# Reshaping a minibinder's interface with an Hpt domain

The target is an Hpt domain-containing protein from Aminiphilus. Hpt domains are small helical bundles known for relaying phosphoryl groups in two-component signalling. The site considered here is a mostly helical surface, with a nonpolar centre and a largely acidic rim.

Target sequence: MDDGHGENGPAAAVDVEELLSLCDDDGEMLDELLRAFAEDEPRLYGALERAFHAEDFESLAKNAHALKGVLAALAAIPGRDLALALERAGRNANLEEVRRIVPLLREELDRVSRALHVLEGALPHDTSA

Starting minibinder, 80 residues long: SEREKFRKLFERFREFGLKLEENGNITESFFRFFMEKARQKIEEADFEDEEAYTRVYSFLYKMLERFGFDEEEIEEILEE

The two are predicted to dock like this:
Amino acid sequence: MDDGHGENGPAAAVDVEELLSLCDDDGEMLDELLRAFAEDEPRLYGALERAFHAEDFESLAKNAHALKGVLAALAAIPGRDLALALERAGRNANLEEVRRIVPLLREELDRVSRALHVLEGALPHDTSA
Amino acid sequence: SEREKFRKLFERFREFGLKLEENGNITESFFRFFMEKARQKIEEADFEDEEAYTRVYSFLYKMLERFGFDEEEIEEILEE
């Protein structure tokens, strides 16, 4: 059964239909969410990364928890799941899991950023029409 | 009154959102966004429409579900 090697691609970084539904297809509201992400992501990931290098698992879990909320708000479910797993690894002081998940979360945050950037060009209030 | 029901719903949602923000579950930027969105939905509600409360409730439910709360947790937050 199958389509051979043509598996569906990886899960989308952002569920665009859900995100646009939250914004009522309003480009101004989407802009506000994109701005919030651009402000919060570098601050939270930076704090998370510093906690990681300091082996400060409490602070790491706290920042992973906040990133989970940011990603949930954007319907960025793969990233939210990674942040949740990282939060749990931090709560358990599981250094091996933390070392495994941190780079995965970085890659996923980059995927989310790219997906959100594409949406800037598709917003109704700034359409190219 | 219908307006009183909406005010109480918003206050419960706001109190919960403040706890999320205090605990680091949500950032200040996203907390402000969700509070403004919730306020807009309530301001747009037609208080003479018998389904307006249900629609606002469902909207807030969906937002909380997005944060990963399950049905029981969401109902505890929104139903008092």

All structures and binding effects described here are computed predictions rather than measurements.

The nonpolar centre includes target L22, M29, L33, A36, F37, V70 and A73, bordered by E18, D24, E32 and D40. The binder meets it with helices 2 and 3 and the loop preceding helix 2. Each trial makes substitutions in the current lead, the best design so far, and is judged against it. Substitutions always refer to the binder and carry forward only when a trial yields a new lead.

## Helices 2 and 3 at the edges of the site

Trial 1, S29T, is predicted to destabilize the complex. Binder S29, early in helix 2, rests against target A36. Threonine keeps the hydroxyl and adds a methyl group, but the variant cannot be placed reliably on the target, so its contacts offer no explanation.

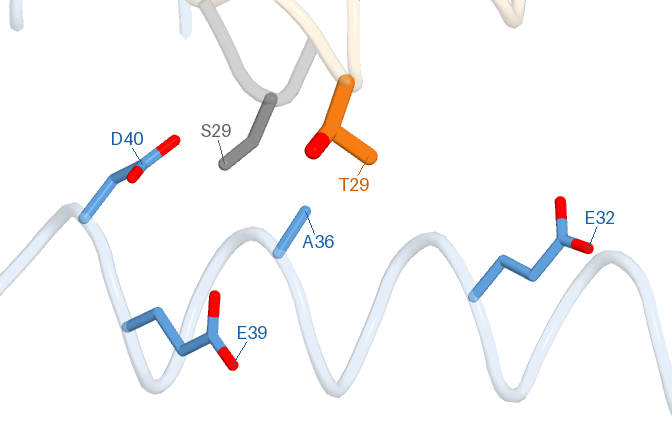
S29T near target E32, A36, E39 and D40, with the old side chain gray, the new one orange and target residues blue. The close-ups each come from a single predicted structure, whose polar contacts are dashed; the text goes by what most predictions agree on, which may be fewer bonds.

With R66G, trial 2 is predicted to bind more weakly. From helix 3, binder R66 forms a salt bridge with target E18, hydrogen-bonds to its backbone and lies against L22, A72 and A73. The variant has no dependable bound model, but glycine removes the entire side chain and tends to loosen helices, either of which could account for the loss.

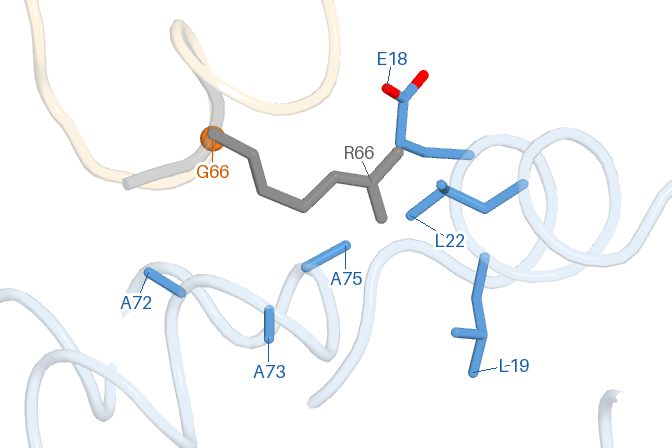
R66G beside target E18, L22, A72 and A73.

Trial 3 combines S29K/K37Y and is predicted to destabilize the complex. In the current lead, S29 touches target A36, while K37, two turns along helix 2, pairs with target D24 and leans on M29. Where the larger lysine and the aromatic tyrosine would settle is uncertain, and neither can be blamed alone.

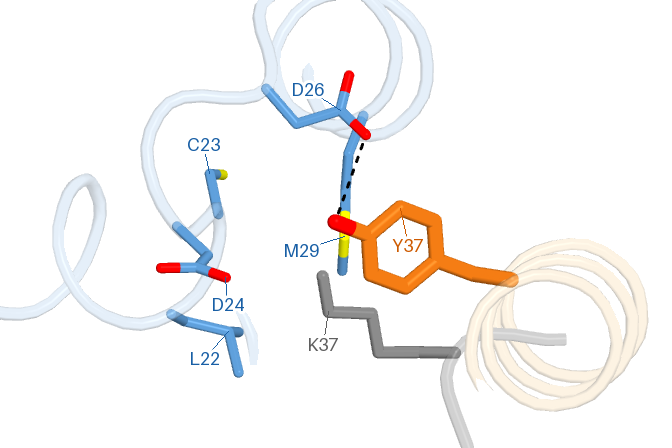
K37Y with target L22, D24, D26 and M29.

## The loop before helix 2

N25D, in trial 4, is predicted to stabilize the complex. Binder N25 touches target H65 and hydrogen-bonds to it. Aspartate keeps the hydrogen bond without the additional packing. Its charged carboxylate may be a better acceptor for the histidine ring, especially if that ring is protonated. The N25D design becomes the current lead.

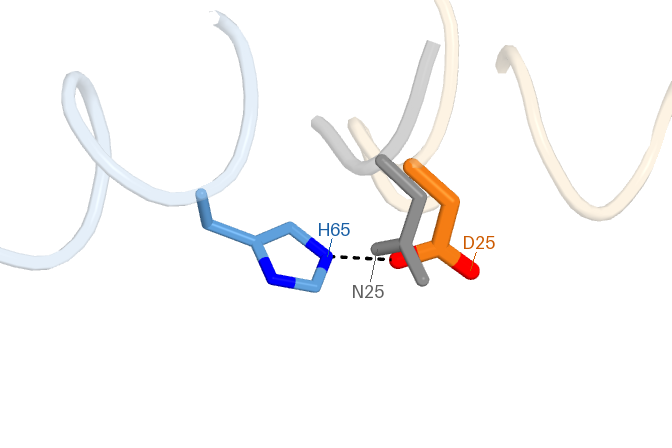
N25D next to target H65.

## The helical face and the acidic rim

Trial 5 introduces E36Q/R66F, and the variant is predicted to bind more weakly. Binder E36 in helix 2 has no lasting target contact, and glutamine only grazes target E32. At binder position 66, phenylalanine lies against target E18, L22 and A73, but gives up arginine's salt bridge to E18 and its hydrogen bonds to the E18 and A73 backbones. Binder F67 also leaves target G69. The lost polar bonds are a plausible cause, though the substitutions are not tested separately.

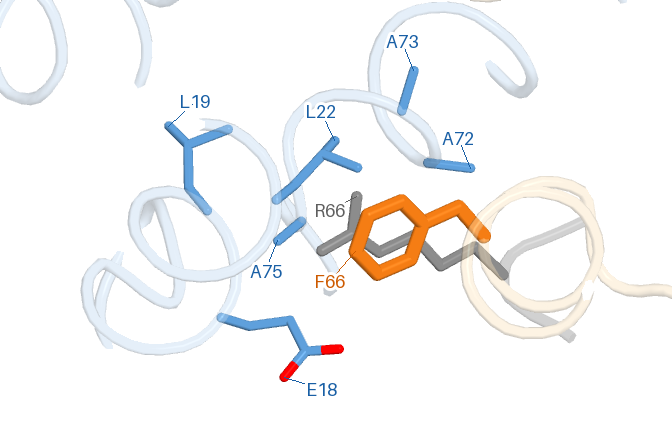
R66F among target E18, L22, A72 and A73.

E36D/K37R, in trial 6, leaves predicted binding about the same. Binder R37 preserves lysine's contacts with target D24 and M29 and adds a hydrogen bond to the L22 backbone. Binder D36, however, puts a negative charge near target E32. The effects may cancel, or both may be small.

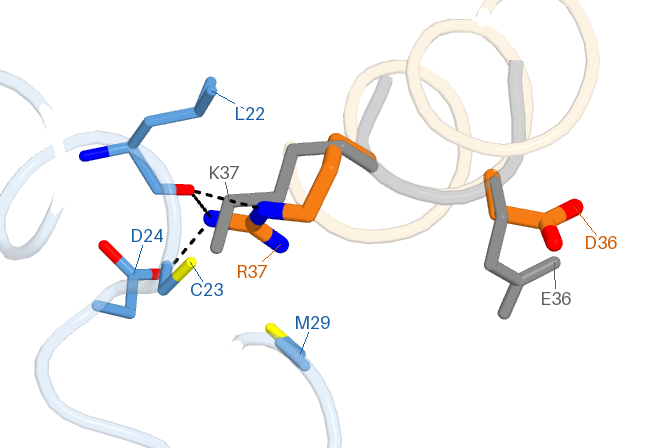
K37R and E36D, shown with target L22, C23, D24 and M29.

Trial 7 tests E36D alone, with essentially no change in predicted stability. Neither glutamate nor the shorter aspartate holds a contact with the target here. This suggests that K37R also contributes little in the preceding trial, despite its extra hydrogen bond. The current lead still carries only N25D.

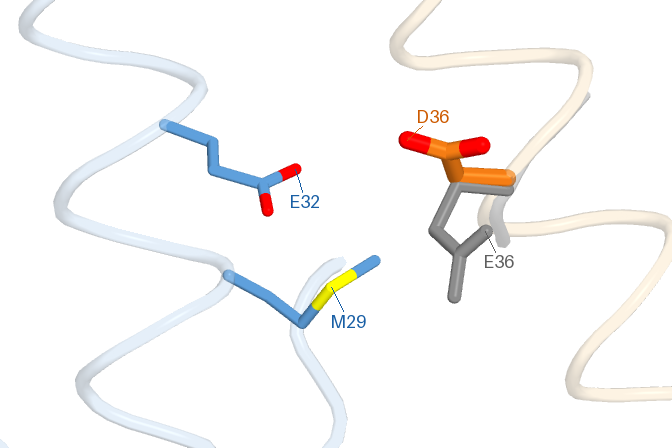
E36D across from target M29 and E32.

## Helix 2 across the nonpolar centre

In trial 8, F33Y is predicted to destabilize the complex. Binder F33 sits among target L22, M29, E32 and L33, and tyrosine retains all of these but L22. Its added hydroxyl may be awkward in these largely nonpolar surroundings, since burying a polar group without a partner costs its hydrogen bonds to water.

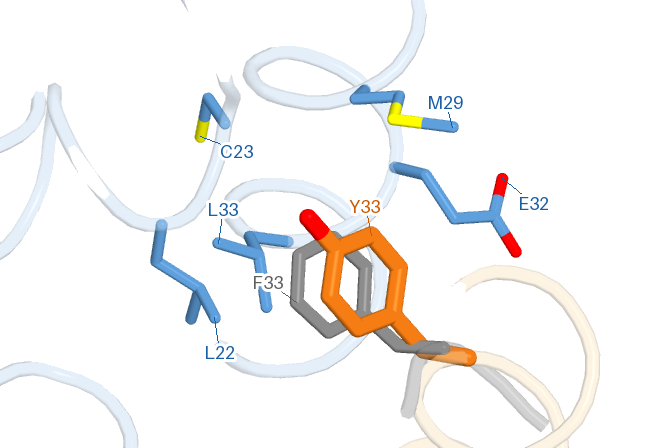
F33Y amid target L22, M29, E32 and L33.

Trial 9, F30W/K37I/F59A, is predicted to bind far more weakly. In the current lead, F30 nestles among target L33, A36, F37, V70, A73 and L74. Binder K37 contacts target D24 and M29, and binder F59 reaches from helix 3 to target L22. No trustworthy bound arrangement emerges for the variant. Tryptophan may overfill its pocket while alanine leaves a gap, but the individual effects cannot be separated.

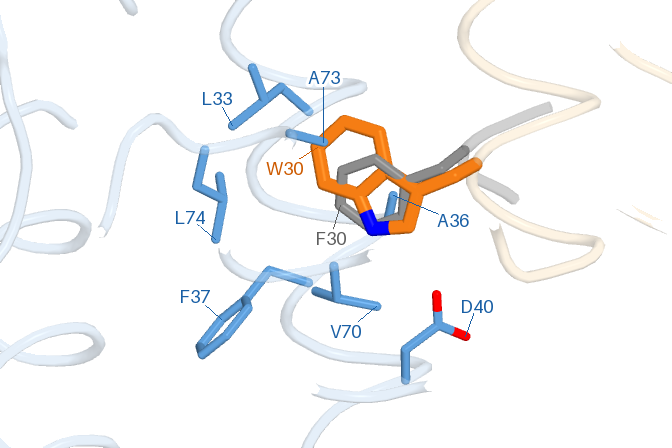
F30W surrounded by target L33, A36, F37, V70, A73 and L74.

Trial 10 makes E36K/K37F, which is predicted to stabilize the complex. Where binder E36 had no partner, K36 forms a salt bridge with target E32. Binder F37 gives up lysine's bridge to target D24 and spreads its ring over E28, M29 and E32. Elsewhere, binder F59 moves from target L22 to M29, and binder F30 and F34 lose touch with target L74 and A73, respectively.

A positive charge suits the acidic rim, and an aromatic ring suits methionine and the hydrocarbon stems of glutamates, so either substitution could contribute. Both join N25D in the current lead.

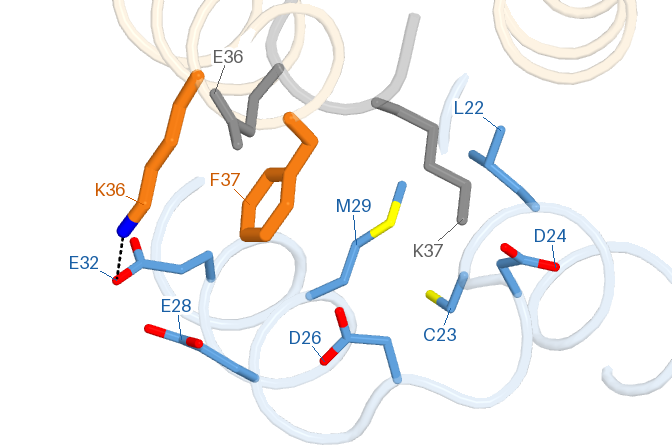
K37F and E36K facing target D24, E28, M29 and E32.

## The ends of helix 2 and neighbouring helix 3

K41P/M63Q, in trial 11, is predicted to destabilize the complex severely. Proline removes binder K41's salt bridge to target D24. On helix 3, binder M63 lightly brushes target L22 and M29, whereas glutamine brushes only L22. The whole binder shifts: its F37 and F67 gain contacts with target L22 and A73, but its D25 and S29 lose hydrogen bonds to target H65 and D40, and its F33 leaves target E32. Proline lacks the backbone hydrogen a helix needs, so distortion of helix 2 is a reasonable inference, though the polar glutamine may also matter.

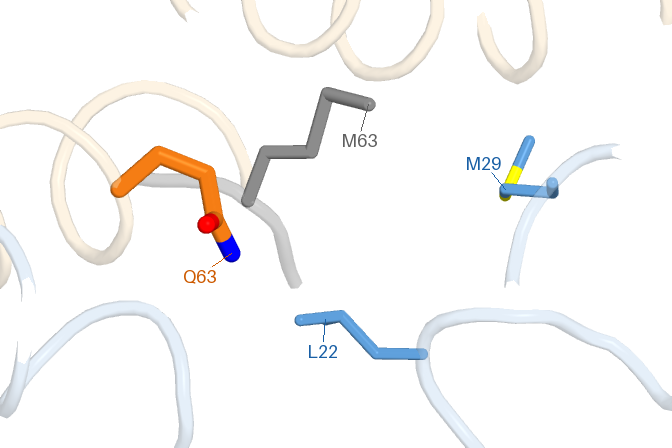
M63Q near target L22 and M29.

The S29W/F30I variant of trial 12 is predicted to bind more weakly. Binder S29 touches target A36 and hydrogen-bonds to D40, while tryptophan covers R35, A36, E39 and D40 without that bond. Next door, isoleucine only skims the pocket that binder F30 filled and no longer reaches target F37. Binder F67 gains a contact with target A73, but broader coverage at the edges apparently cannot offset a looser centre and a missing hydrogen bond.

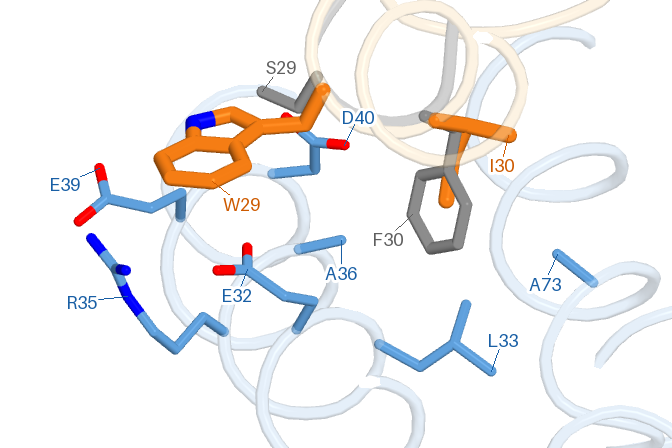
F30I and S29W with target L33, R35, A36, E39, D40 and A73.

Trial 13, E44L, has no appreciable effect on predicted binding. Binder E44, late in helix 2, makes only glancing contact with target S128, outside the main site, and leucine finds no regular partner. Binder R66 gains a hydrogen bond to the backbone of target A73 while binder F30 loses contact with target D40. The current lead stays unchanged.

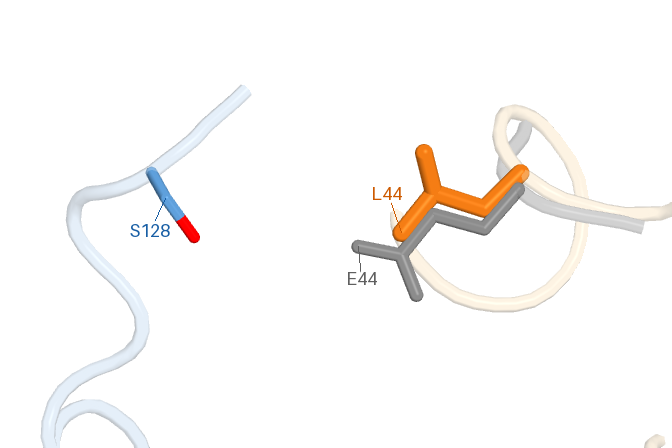
E44L and target S128.

In trial 14, S29T/M63I is predicted to stabilize the complex. Binder T29 keeps serine's contact with target A36 and hydrogen bond to D40, and now also presses against D40. Binder I63 remains in light contact with target L22 but loses methionine's slight touch on M29. Nearby, binder R66 gains a hydrogen bond to the backbone of target A73 and a contact with A75.

S29T alone is unfavorable in the starting design, so the gain may come from M63I, or threonine may depend on the substitutions now around it. Both enter the current lead.

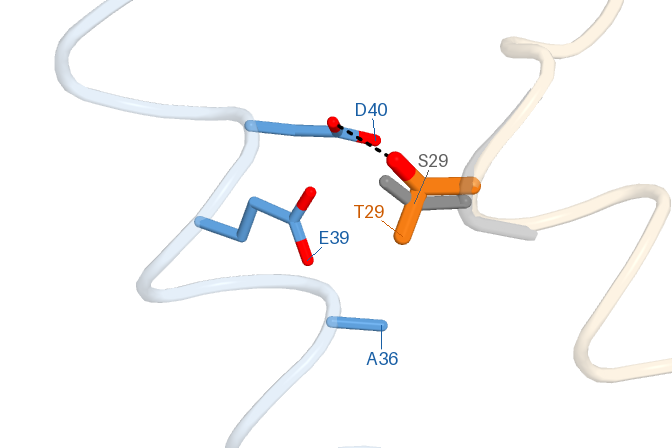
S29T beside target A36, E39 and D40.

## The central contacts and their flanks

Trial 15 applies F30M/R66Q and is predicted to bind more weakly. Binder M30 still meets target L33, A36, V70 and A73, but misses the contacts phenylalanine made with F37 and D40. Binder Q66 touches target L22 and A73 and hydrogen-bonds to the A72 backbone, yet loses every link arginine had to E18. Either loss could matter, and both echo earlier trials at these positions.

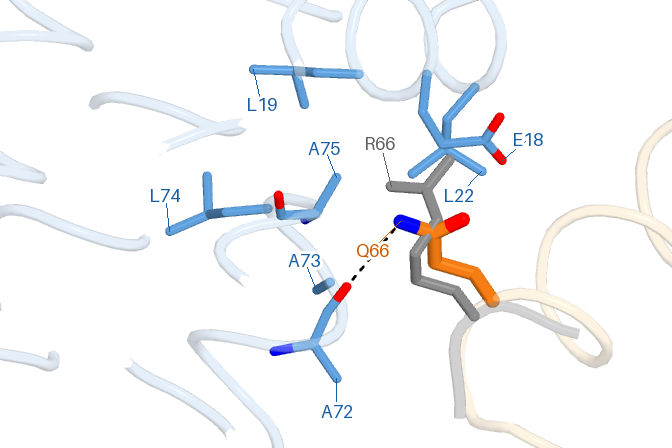
R66Q among target E18, L22, A72, A73 and A75.

With E2N/F33V/Y61K, trial 16 is predicted to bind more tightly. Binder positions 2, in helix 1, and 61, in helix 3, have no persistent target contact before or after. Binder V33 retains phenylalanine's contacts with target E32 and L33 but releases M29. Its neighbour F34 now reaches target M29 and L33, and binder F30 regains target L74.

The smaller valine may let the surrounding rings settle closer. E2N and Y61K also make the binder more positive, which could suit an acidic target, so the credit belongs to the set. All three are kept.

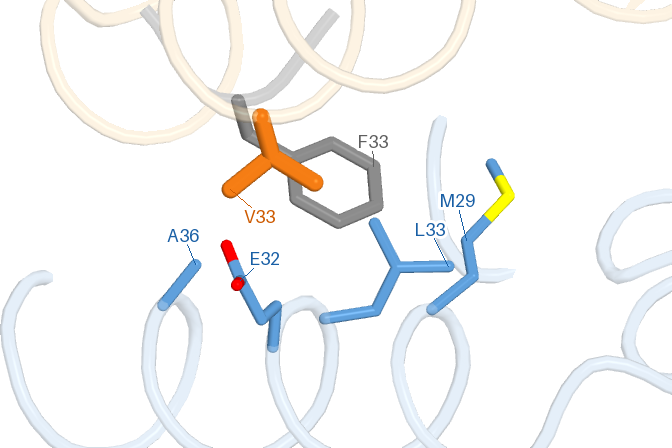
F33V against target M29, E32, L33 and A36.

## The assembled interface

The best design overall comes from trial 16 and carries E2N/N25D/S29T/F33V/E36K/K37F/Y61K/M63I. It is predicted to bind far more tightly than the starting design, and its interface is modelled with confidence.

Final sequence: SNREKFRKLFERFREFGLKLEENGDITETFFRVFMKFARQKIEEADFEDEEAYTRVYSFLKKILERFGFDEEEIEEILEE

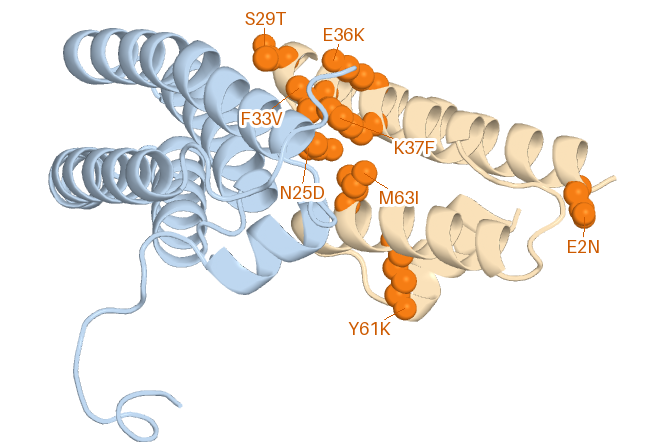
The final complex, with the target pale blue, the binder pale orange and side chains that differ from the start as orange spheres.

At the centre, the predictions favor phenylalanine at binder position 30, filling the pocket around target L33, F37, V70 and A73. Binder F34, F37 and F59 gather around target M29, alongside a small nonpolar side chain at binder position 33.

At the rim, they favor complementary polar groups. Binder K36, K41 and R66 pair with target E32, D24 and E18, respectively. Binder T27 and T29 hydrogen-bond to target D40, binder D25 to target H65, and binder K62 to target S21.

The predictions argue against tyrosine at binder position 33 and glycine at 66. With less certainty, because these substitutions come in combinations, they also discourage replacing binder F30, putting other uncharged residues at 66 and placing proline within helix 2.